The target is a helix-turn-helix type 11 domain-containing protein from Marinilactibacillus.

Target sequence: MSSKKDREQKLLLFLSKKQSYMTSEELSSQLEISRKTVYRIIKDINEAFPKGDLILSEKGRVKILY

Starting nanobody, numbered sequentially like the target: QVQLVESGGGLVQPRGSLRLSCAASGFTSDTYGMSWYRQAPGKEREMVSTIIIGINRINYSDSVKGRFTISRDNAKNTVYLHMNSLKPEDTAVYYCNAALRGGSPWGQGTQVTVSS

Computed backbone of the complex, before any changes:
């Protein structure tokens, strides 16, 4: 049973292990959620940061910027 | 609601050290991270260091890497910025920020001035 907070945490953990991008398809598969939900989680996390810039999401590729 | 109070700023000579503190009150479990930012006159506010809570990831801007260290004391809800080898270009108002769901509150800032 996954809460939204648990899914956000898992997304960050997956991204933290990578030096390069993950695809939104890979995140969708790993988290067992839709791609739409992946993008919504990314948006919600970024909105907590002053410049909206923790997670880069471009053309289906996803990465922690810092 | 979370409130942030920075302290520890001051006037220091080049190559000196300072320790900034950020005391957080009204803490919530919805914090994604804690950061230090700085803003020099005429410049945009820039990230200095961030702790991403939960994954224990710490990041530094290239301009401070190797000289500054961020740390966190969960028991006191306090974040520190240890600044060593200070340079005139580090002169700025330093702000603490909490990355919260639905917002990112700022402290009022603490002035750091590095001059001979």
């Amino acid at each position: 049973m996954s809460s939204k907070k648990d899914r956000e945490q898992k997304l960050l953990l997956f991204l933290s292990k990578k030096q390069s991008y993950m695809t939104s398809e890979e995140l969708s598969s790993q988290l067992e959620i839709s791609r739409k939900t992946v993008y919504r989680i990314i948006k919600d996390i970024n909105e907590a940061f002053p410049k909206g810039d923790l997670i880069l999401s471009e053309k289906g590729r996803v990465k922690i910027l810092y | 609601q979370v409130q942030l109070v920075e302290s520890g700023g001051g006037l220091v000579q080049p190559r000196g050290s300072l320790r900034l503190s950020c005391a957080a009150s009204g803490f919530t479990s919805d914090t994604y991270g804690m950061s230090w930012y700085r803003q020099a006159p005429g410049k945009e506010r820039e990230m200095v260091s961030t702790i991403i809570i939960g994954i224990n990831r710490i990041n530094y801007s290239d301009s401070v890497k190797g000289r500054f260290t961020i740390s966190r004391d969960n028991a006191k809800n306090t974040v520190y910025l240890h600044m060593n080898s200070l340079k005139p270009e580090d002169t700025a108002v330093y702000y603490c920020n909490a990355a919260l769901r639905g917002g990112s509150p700022w402290g009022q800032g603490t002035q750091v001035t590095v001059s001979s």

All structures and binding effects described here come from computation, not measurement.

## Candidate 1

When S29P/G54F/I55W is introduced into the nanobody, the predicted complex is much weaker. In the starting design, the backbones of Ser29 and Gly54 hydrogen-bond to target Lys5 and Gln9 respectively, while Ile55 packs against target Leu12 and Leu13. The variant has no reliable pose. Proline may constrain CDR1, or the new rings may crowd CDR2.

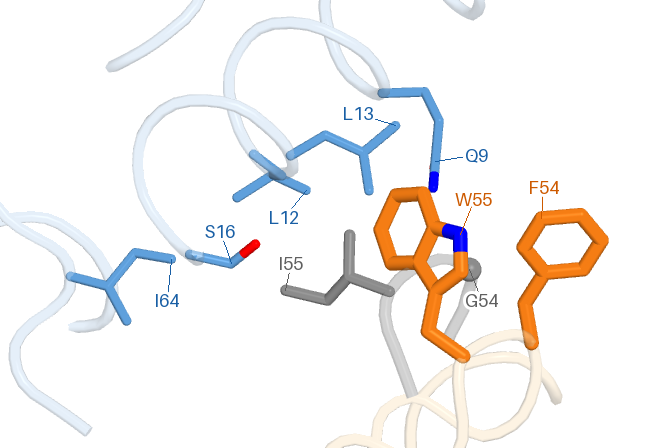
I55W and G54F, overlaid on the earlier pose near target Gln9, Leu12 and Leu13, with old side chains gray, new ones orange and target residues blue. Each close-up shows one of several predicted models, with close polar atoms joined by dashes; the text follows the consensus of the predictions, so the two can differ.

## Candidate 2

Next is the Y32N/T50S/G103K variant. Predicted verdict: a severely impaired binder. Tyr32 in CDR1 hydrogen-bonds to target Glu8 and packs against it, Ile45, Ala48 and Phe49. Binder Thr50 rests on target Tyr66, and Gly103 grazes target Ala48. No dependable pose emerges, plausibly because asparagine cannot cover the surface that the tyrosine ring does. The starting design remains the incumbent.

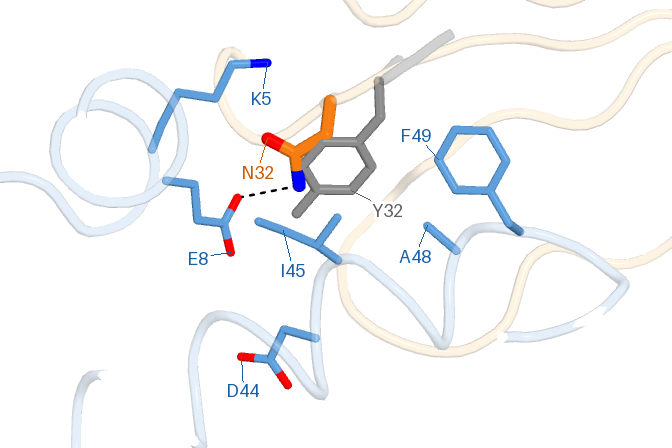
Y32N beside target Glu8, Ile45, Ala48 and Phe49.

## Candidate 3

For N97V/S104I, predicted binding is far lower. Both original CDR3 residues pack against target Pro50. Greasier side chains might seem to suit a proline ring, yet the variant cannot be placed with confidence. Their branched shapes may fit poorly here.

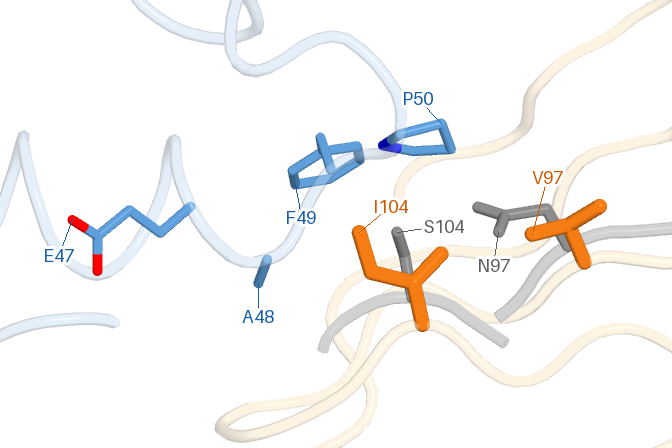
S104I and N97V around target Phe49 and Pro50.

## Candidate 4

When S29D/G54M is introduced, the predicted complex is tighter. Asp29 keeps the backbone hydrogen bond to target Lys5. Met54 keeps the one to target Gln9 and adds packing against Lys5, Glu8, Gln9 and Leu12, where glycine offered no side chain. Binder Arg57 also gains a hydrogen bond to target Ser16.

Flexible methionine can lie along the carbon-rich stems of polar residues, which probably helps on this helix, although Asp29 may contribute too. This candidate becomes the incumbent.

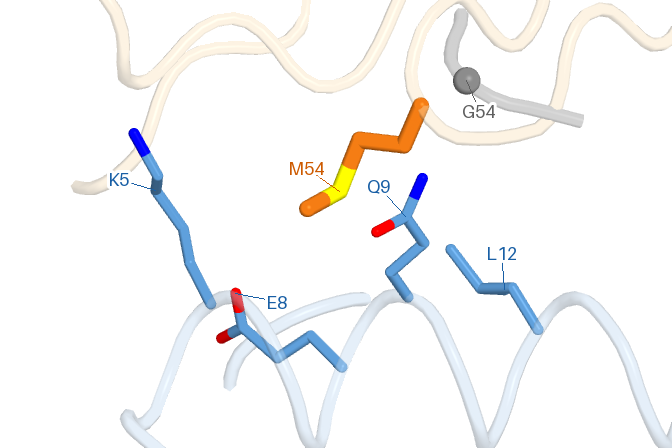
G54M against target Lys5, Glu8, Gln9 and Leu12.

## Candidate 5

The variant Y32F/I52Y follows. Predicted verdict: a greatly impaired binder. Phenylalanine lacks the hydroxyl that Tyr32 can offer target Glu8, while tyrosine replaces a compact CDR2 isoleucine that packs on target Leu54. Without a trustworthy pose, lost hydrogen bonding and crowding both remain possible causes.

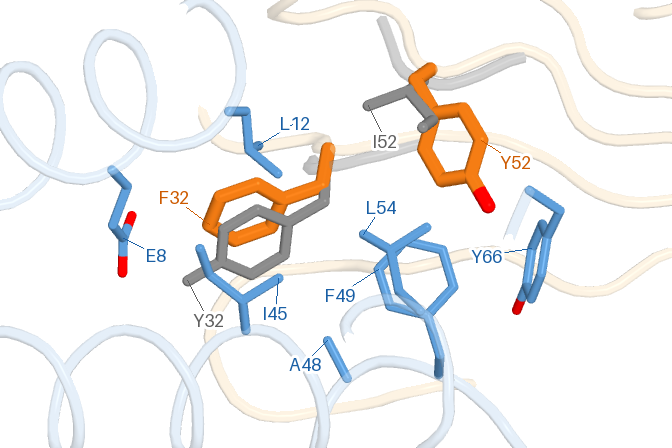
Y32F and I52Y, overlaid on the earlier pose near target Glu8, Phe49 and Leu54.

## Candidate 6

For I55W/A99F, expected binding is far lower. The incumbent's Ile55 meets target Leu12 and Leu13, and its Ala99 meets target Ala48 and Phe49. The variant finds no convincing pose, suggesting that at least one of these hydrophobic spots lacks room for a ring.

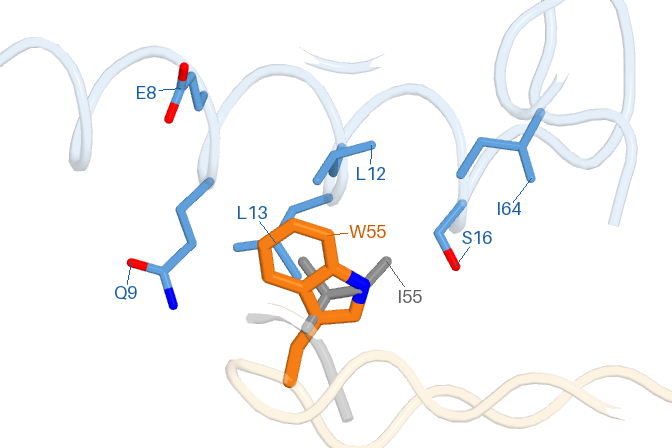
I55W, overlaid on the earlier pose near target Leu12 and Leu13.

## Candidate 7

With R57Y/S104Y, the modelled complex is much weaker. Arg57 in CDR2 packs on target Ile64 and hydrogen-bonds to Ser16 and the Tyr66 backbone. Binder Ser104 only skims target Ala48, Phe49 and Pro50. The variant's placement is uncertain, and rigid tyrosine may be too bulky at either site.

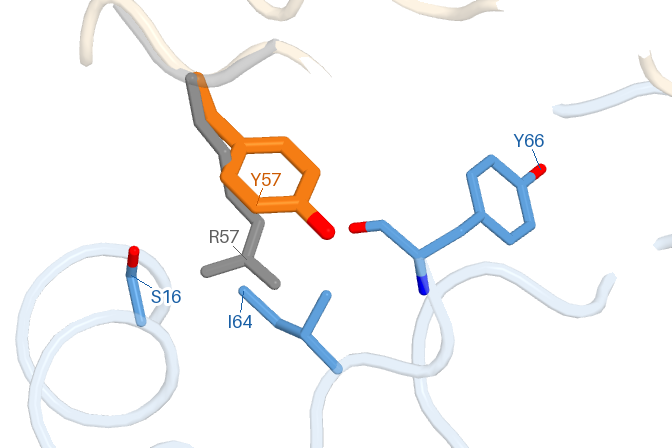
R57Y, overlaid on the earlier pose near target Ser16, Ile64 and Tyr66.

## Candidate 8

Next comes Y32F/I52V/R101E. Predicted verdict: an impaired binder. Phe32 retains the ring's packing but loses the hydrogen bond to target Glu8, and Val52 still meets target Leu54. In CDR3, Arg101 forms a salt bridge with target Glu8 while sitting near the like-charged Lys4. Glu101 reverses this, pairing with Lys4 but approaching the target's acidic Glu8 and Asp44. Either charge thus meets some repulsion.

The backbone bond to target Lys5 passes from binder Asp29 to Asp30, and binder Arg57 loses target Ser16 and Ile64.

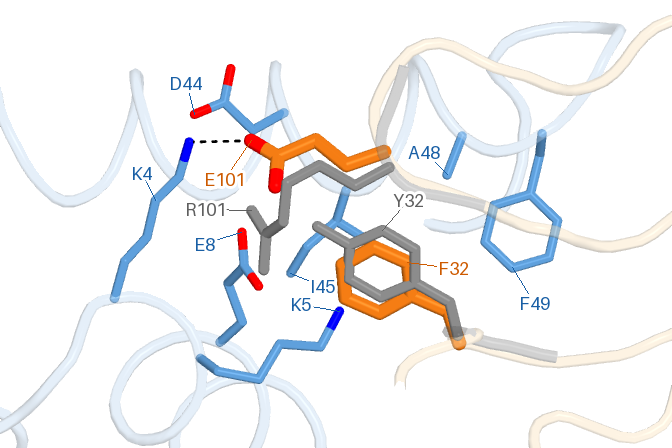
Y32F and R101E near target Lys4, Glu8, Asp44 and Phe49.

## Candidate 9

For I52F/N59Y, computed binding is far lower. Ile52 packs on target Leu54, while Asn59 packs on target Tyr66 and hydrogen-bonds to its backbone. Neither replacement holds a stable contact. The pose shifts, separating binder Thr50 from target Tyr66 and binder Arg57 from target Ser16 and Ile64. The larger rings seem to displace CDR2.

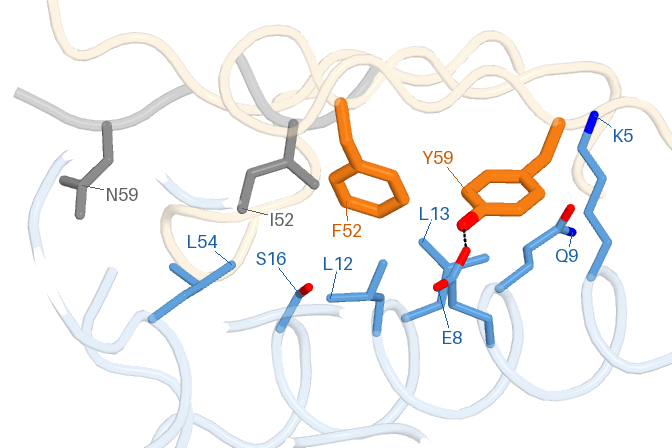
I52F and N59Y, with target Leu12, Leu13, Ser16 and Leu54.

## Candidate 10

When N97L/R101K is introduced, the predicted complex is weaker. Leu97 only brushes target Pro50, which asparagine packs against. Lys101 rests on target Asp44 and stays near Lys4, but loses the salt bridge to Glu8, so it appears to keep the repulsion without the compensation. Binder Arg57 again loses target Ser16 and Ile64.

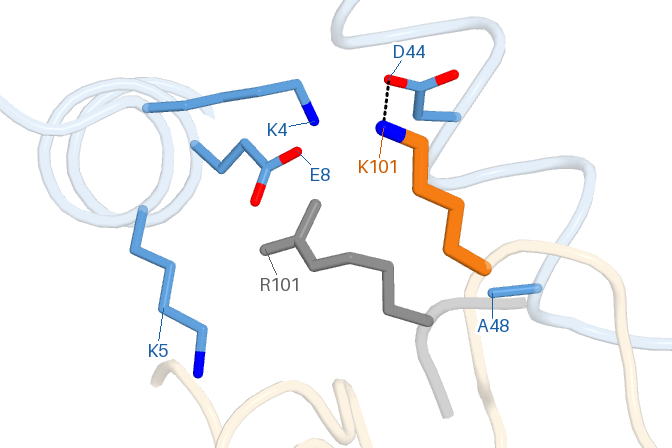
R101K among target Lys4, Glu8 and Asp44.

## Candidate 11

The next variant is N97D/A99T. Predicted verdict: a badly impaired binder. Asn97 and Ala99 together face the nonpolar target stretch of Ala48, Phe49 and Pro50. No reliable pose results. Burying a charge or a branched, polar side chain against that surface may be costly.

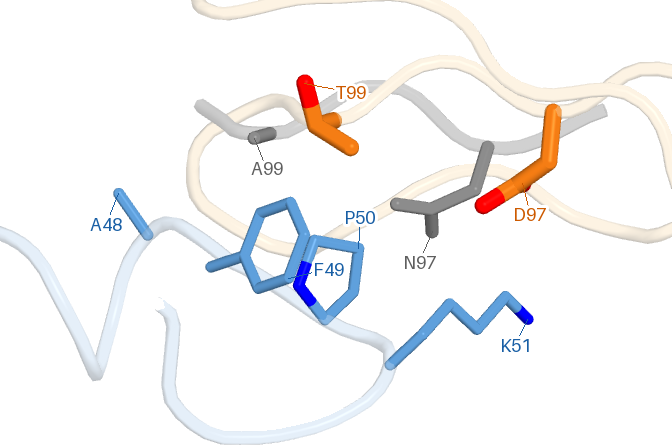
A99T and N97D beside target Ala48, Phe49 and Pro50.

## Candidate 12

For G33A/L100I, predicted binding is higher. Gly33 in CDR1 has no lasting target contact, whereas Ala33 packs against target Phe49. Binder position 100 grazes target Ala48 both before and after. The added methyl group, probably filling a small gap, is the likelier contributor, though it is not tested alone. Both mutations join S29D/G54M in the new incumbent.

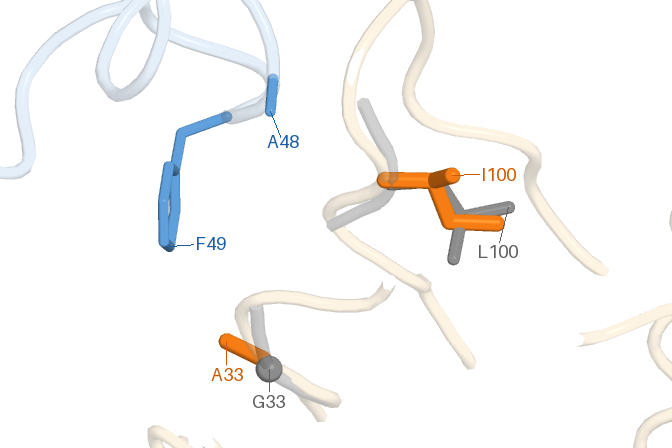
G33A and L100I near target Ala48 and Phe49.

## Candidate 13

With R57Q/R101S/S104G, the modelled complex is tighter. Gln57 gives up arginine's hydrogen bonds and only brushes target Ser16 and Ile64. Ser101 loses both the salt bridge to target Glu8 and the like-charge encounter with Lys4. Gly104, like the serine before it, makes only glancing contact.

The new bonds form elsewhere: framework Tyr37 hydrogen-bonds to target Tyr66, and binder Gly103 forms a backbone-to-backbone hydrogen bond with target Glu47. Smaller side chains may let the nanobody settle differently, so lost contacts at a mutated site need not mean a net loss. All three mutations pass into the incumbent.

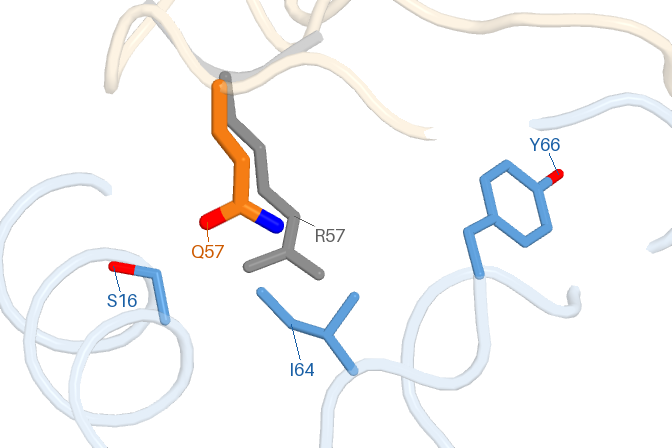
R57Q near target Ser16, Ile64 and Tyr66.

## Candidate 14

I52L/G103L comes next. Predicted verdict: a greatly impaired binder. Leu52 keeps target Leu54 and also reaches Phe49. Leu103, however, loses glycine's backbone bond to target Glu47, and binder Asn59 loses its bond to the target Tyr66 backbone. Glycine may allow a CDR3 conformation that leucine disfavors.

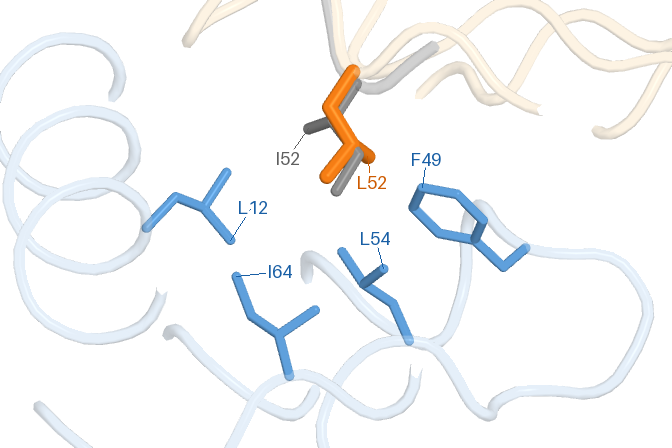
I52L beside target Phe49 and Leu54.

## Candidate 15

For D30S/Y32F/I100F, expected binding is far lower. In the incumbent, Asp30 and Ile100 just graze target Lys5 and Ala48 respectively, while Tyr32 now hydrogen-bonds to both Lys5 and Glu8. The variant has no credible pose. Losing the tyrosine hydroxyl is a plausible cause, as is bulk at position 100.

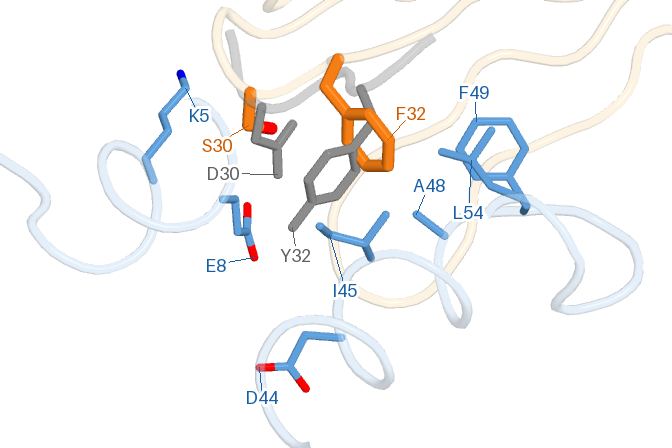
Y32F and D30S near target Lys5, Glu8 and Phe49.

## Candidate 16

When I55W/Q57W/G103R is introduced, the predicted complex is much weaker. Large side chains replace Ile55 on target Leu12 and Leu13, Gln57 near target Ser16, and the Gly103 that bonds to target Glu47. No dependable pose remains, and any of the three could be obstructing the fit.

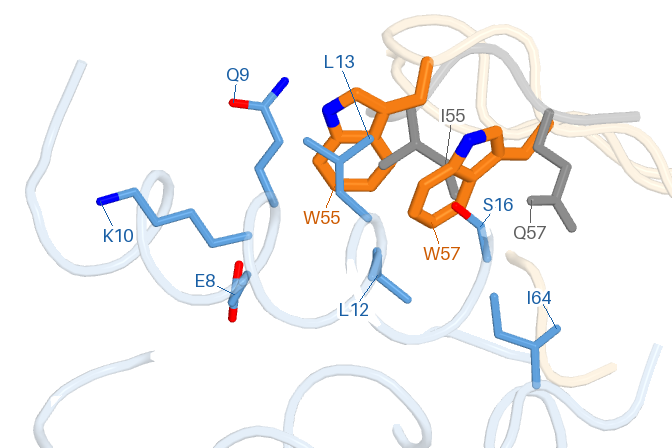
I55W and Q57W, overlaid on the earlier pose near target Leu12, Leu13, Ser16 and Ile64.

## Candidate 17

The M54G/Q57R/G104S variant restores three starting residues. Predicted verdict: a severely impaired binder. Gly54 loses methionine's packing on the target helix and the backbone bond to Gln9. Arg57 regains target Ile64 and the Tyr66 backbone, Ser104 bonds to the target Ala48 backbone, and framework Tyr37 and Glu44 engage target Lys51. Yet binder Tyr37, Met47 and Asn59 all lose interactions with target Tyr66.

Because Arg57 and Ser104 are present in earlier improved candidates, the loss of Met54 is the leading suspect.

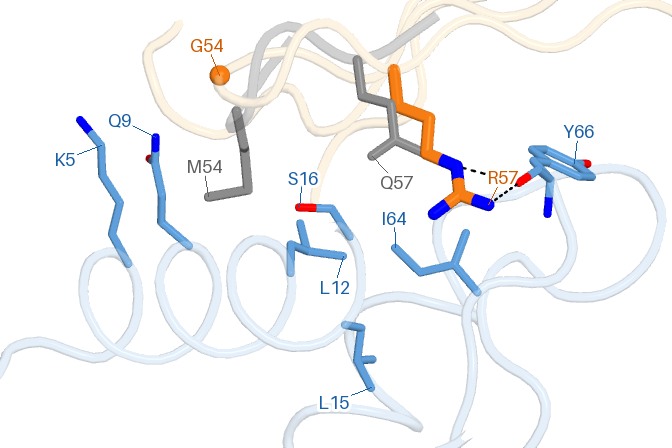
Q57R and M54G with target Gln9, Leu12, Ile64 and Tyr66.

## Candidate 18

For T50A/A99Y, computed binding is far lower. Alanine shortens the side chain that rests on target Tyr66, while tyrosine greatly enlarges the one against target Ala48 and Phe49. The pose is unreliable, which could reflect a gap at one site or crowding at the other.

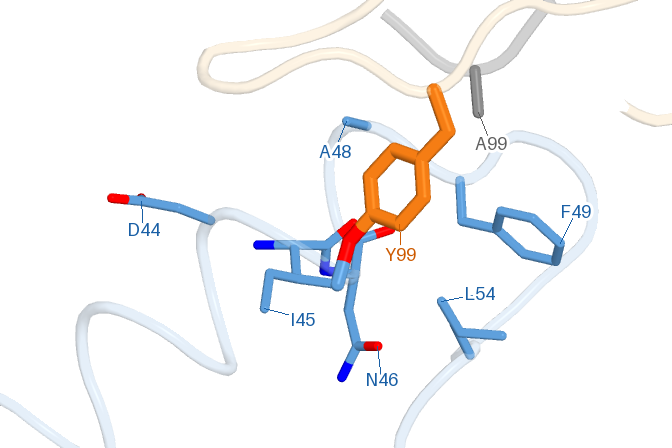
A99Y near target Ile45, Ala48 and Phe49.

## Candidate 19

With A33W/I52Y, the modelled complex is much weaker. Ala33 and Ile52 pack against target Phe49 and Leu54 respectively, and the variant cannot be positioned confidently. A space that accepts a methyl group probably has no room for tryptophan, and Tyr52 may add to the crowding.

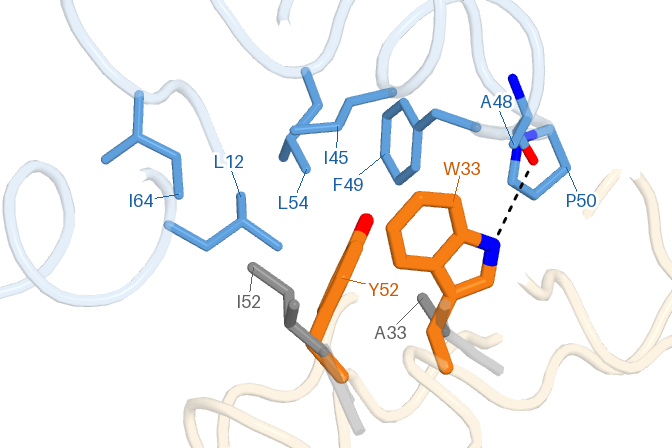
A33W and I52Y, overlaid on the earlier pose near target Phe49 and Leu54.

## What the predictions favor

The best design is candidate 13, carrying S29D/G33A/G54M/R57Q/L100I/R101S/S104G. Its modelled interface is confident, and it is predicted to bind far better than the starting nanobody.

Final sequence: QVQLVESGGGLVQPRGSLRLSCAASGFTDDTYAMSWYRQAPGKEREMVSTIIIMINQINYSDSVKGRFTISRDNAKNTVYLHMNSLKPEDTAVYYCNAAISGGGPWGQGTQVTVSS

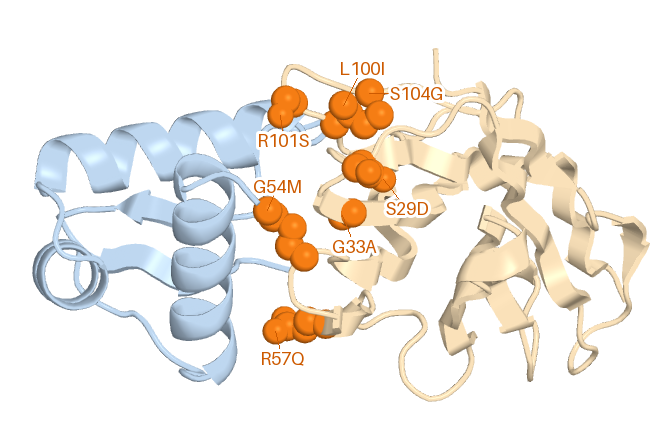
The final complex, with the target pale blue, the binder pale orange and side chains that differ from the start as orange spheres.

Mutations were always tested in groups, so preferences at single positions are inferences. Along the target helix from Lys5 to Leu13, the predictions favor a hydrogen-bonding ring at binder position 32, a flexible methionine at 54 and a compact isoleucine at 55. Against target Ala48, Phe49 and Leu54, they favor modest nonpolar side chains: the binder's Ala33, Ala99 and Ile52.

Target Pro50 is held by binder Tyr37, Asn97 and Trp106, and target Tyr66 by binder Tyr37, Met47, Thr50 and Asn59, so the framework deserves preserving alongside the loops. Backbone bonds from binder Arg45 to target Lys51 and from binder Gly103 to target Glu47 complete the interface.

At the binder's edges, the predictions favor neutral Gln57 and small Ser101 and Gly104. They disfavor new aromatic bulk at positions 33, 52, 55, 57 and 99, large side chains at 103, and replacing Tyr32 or Asn97.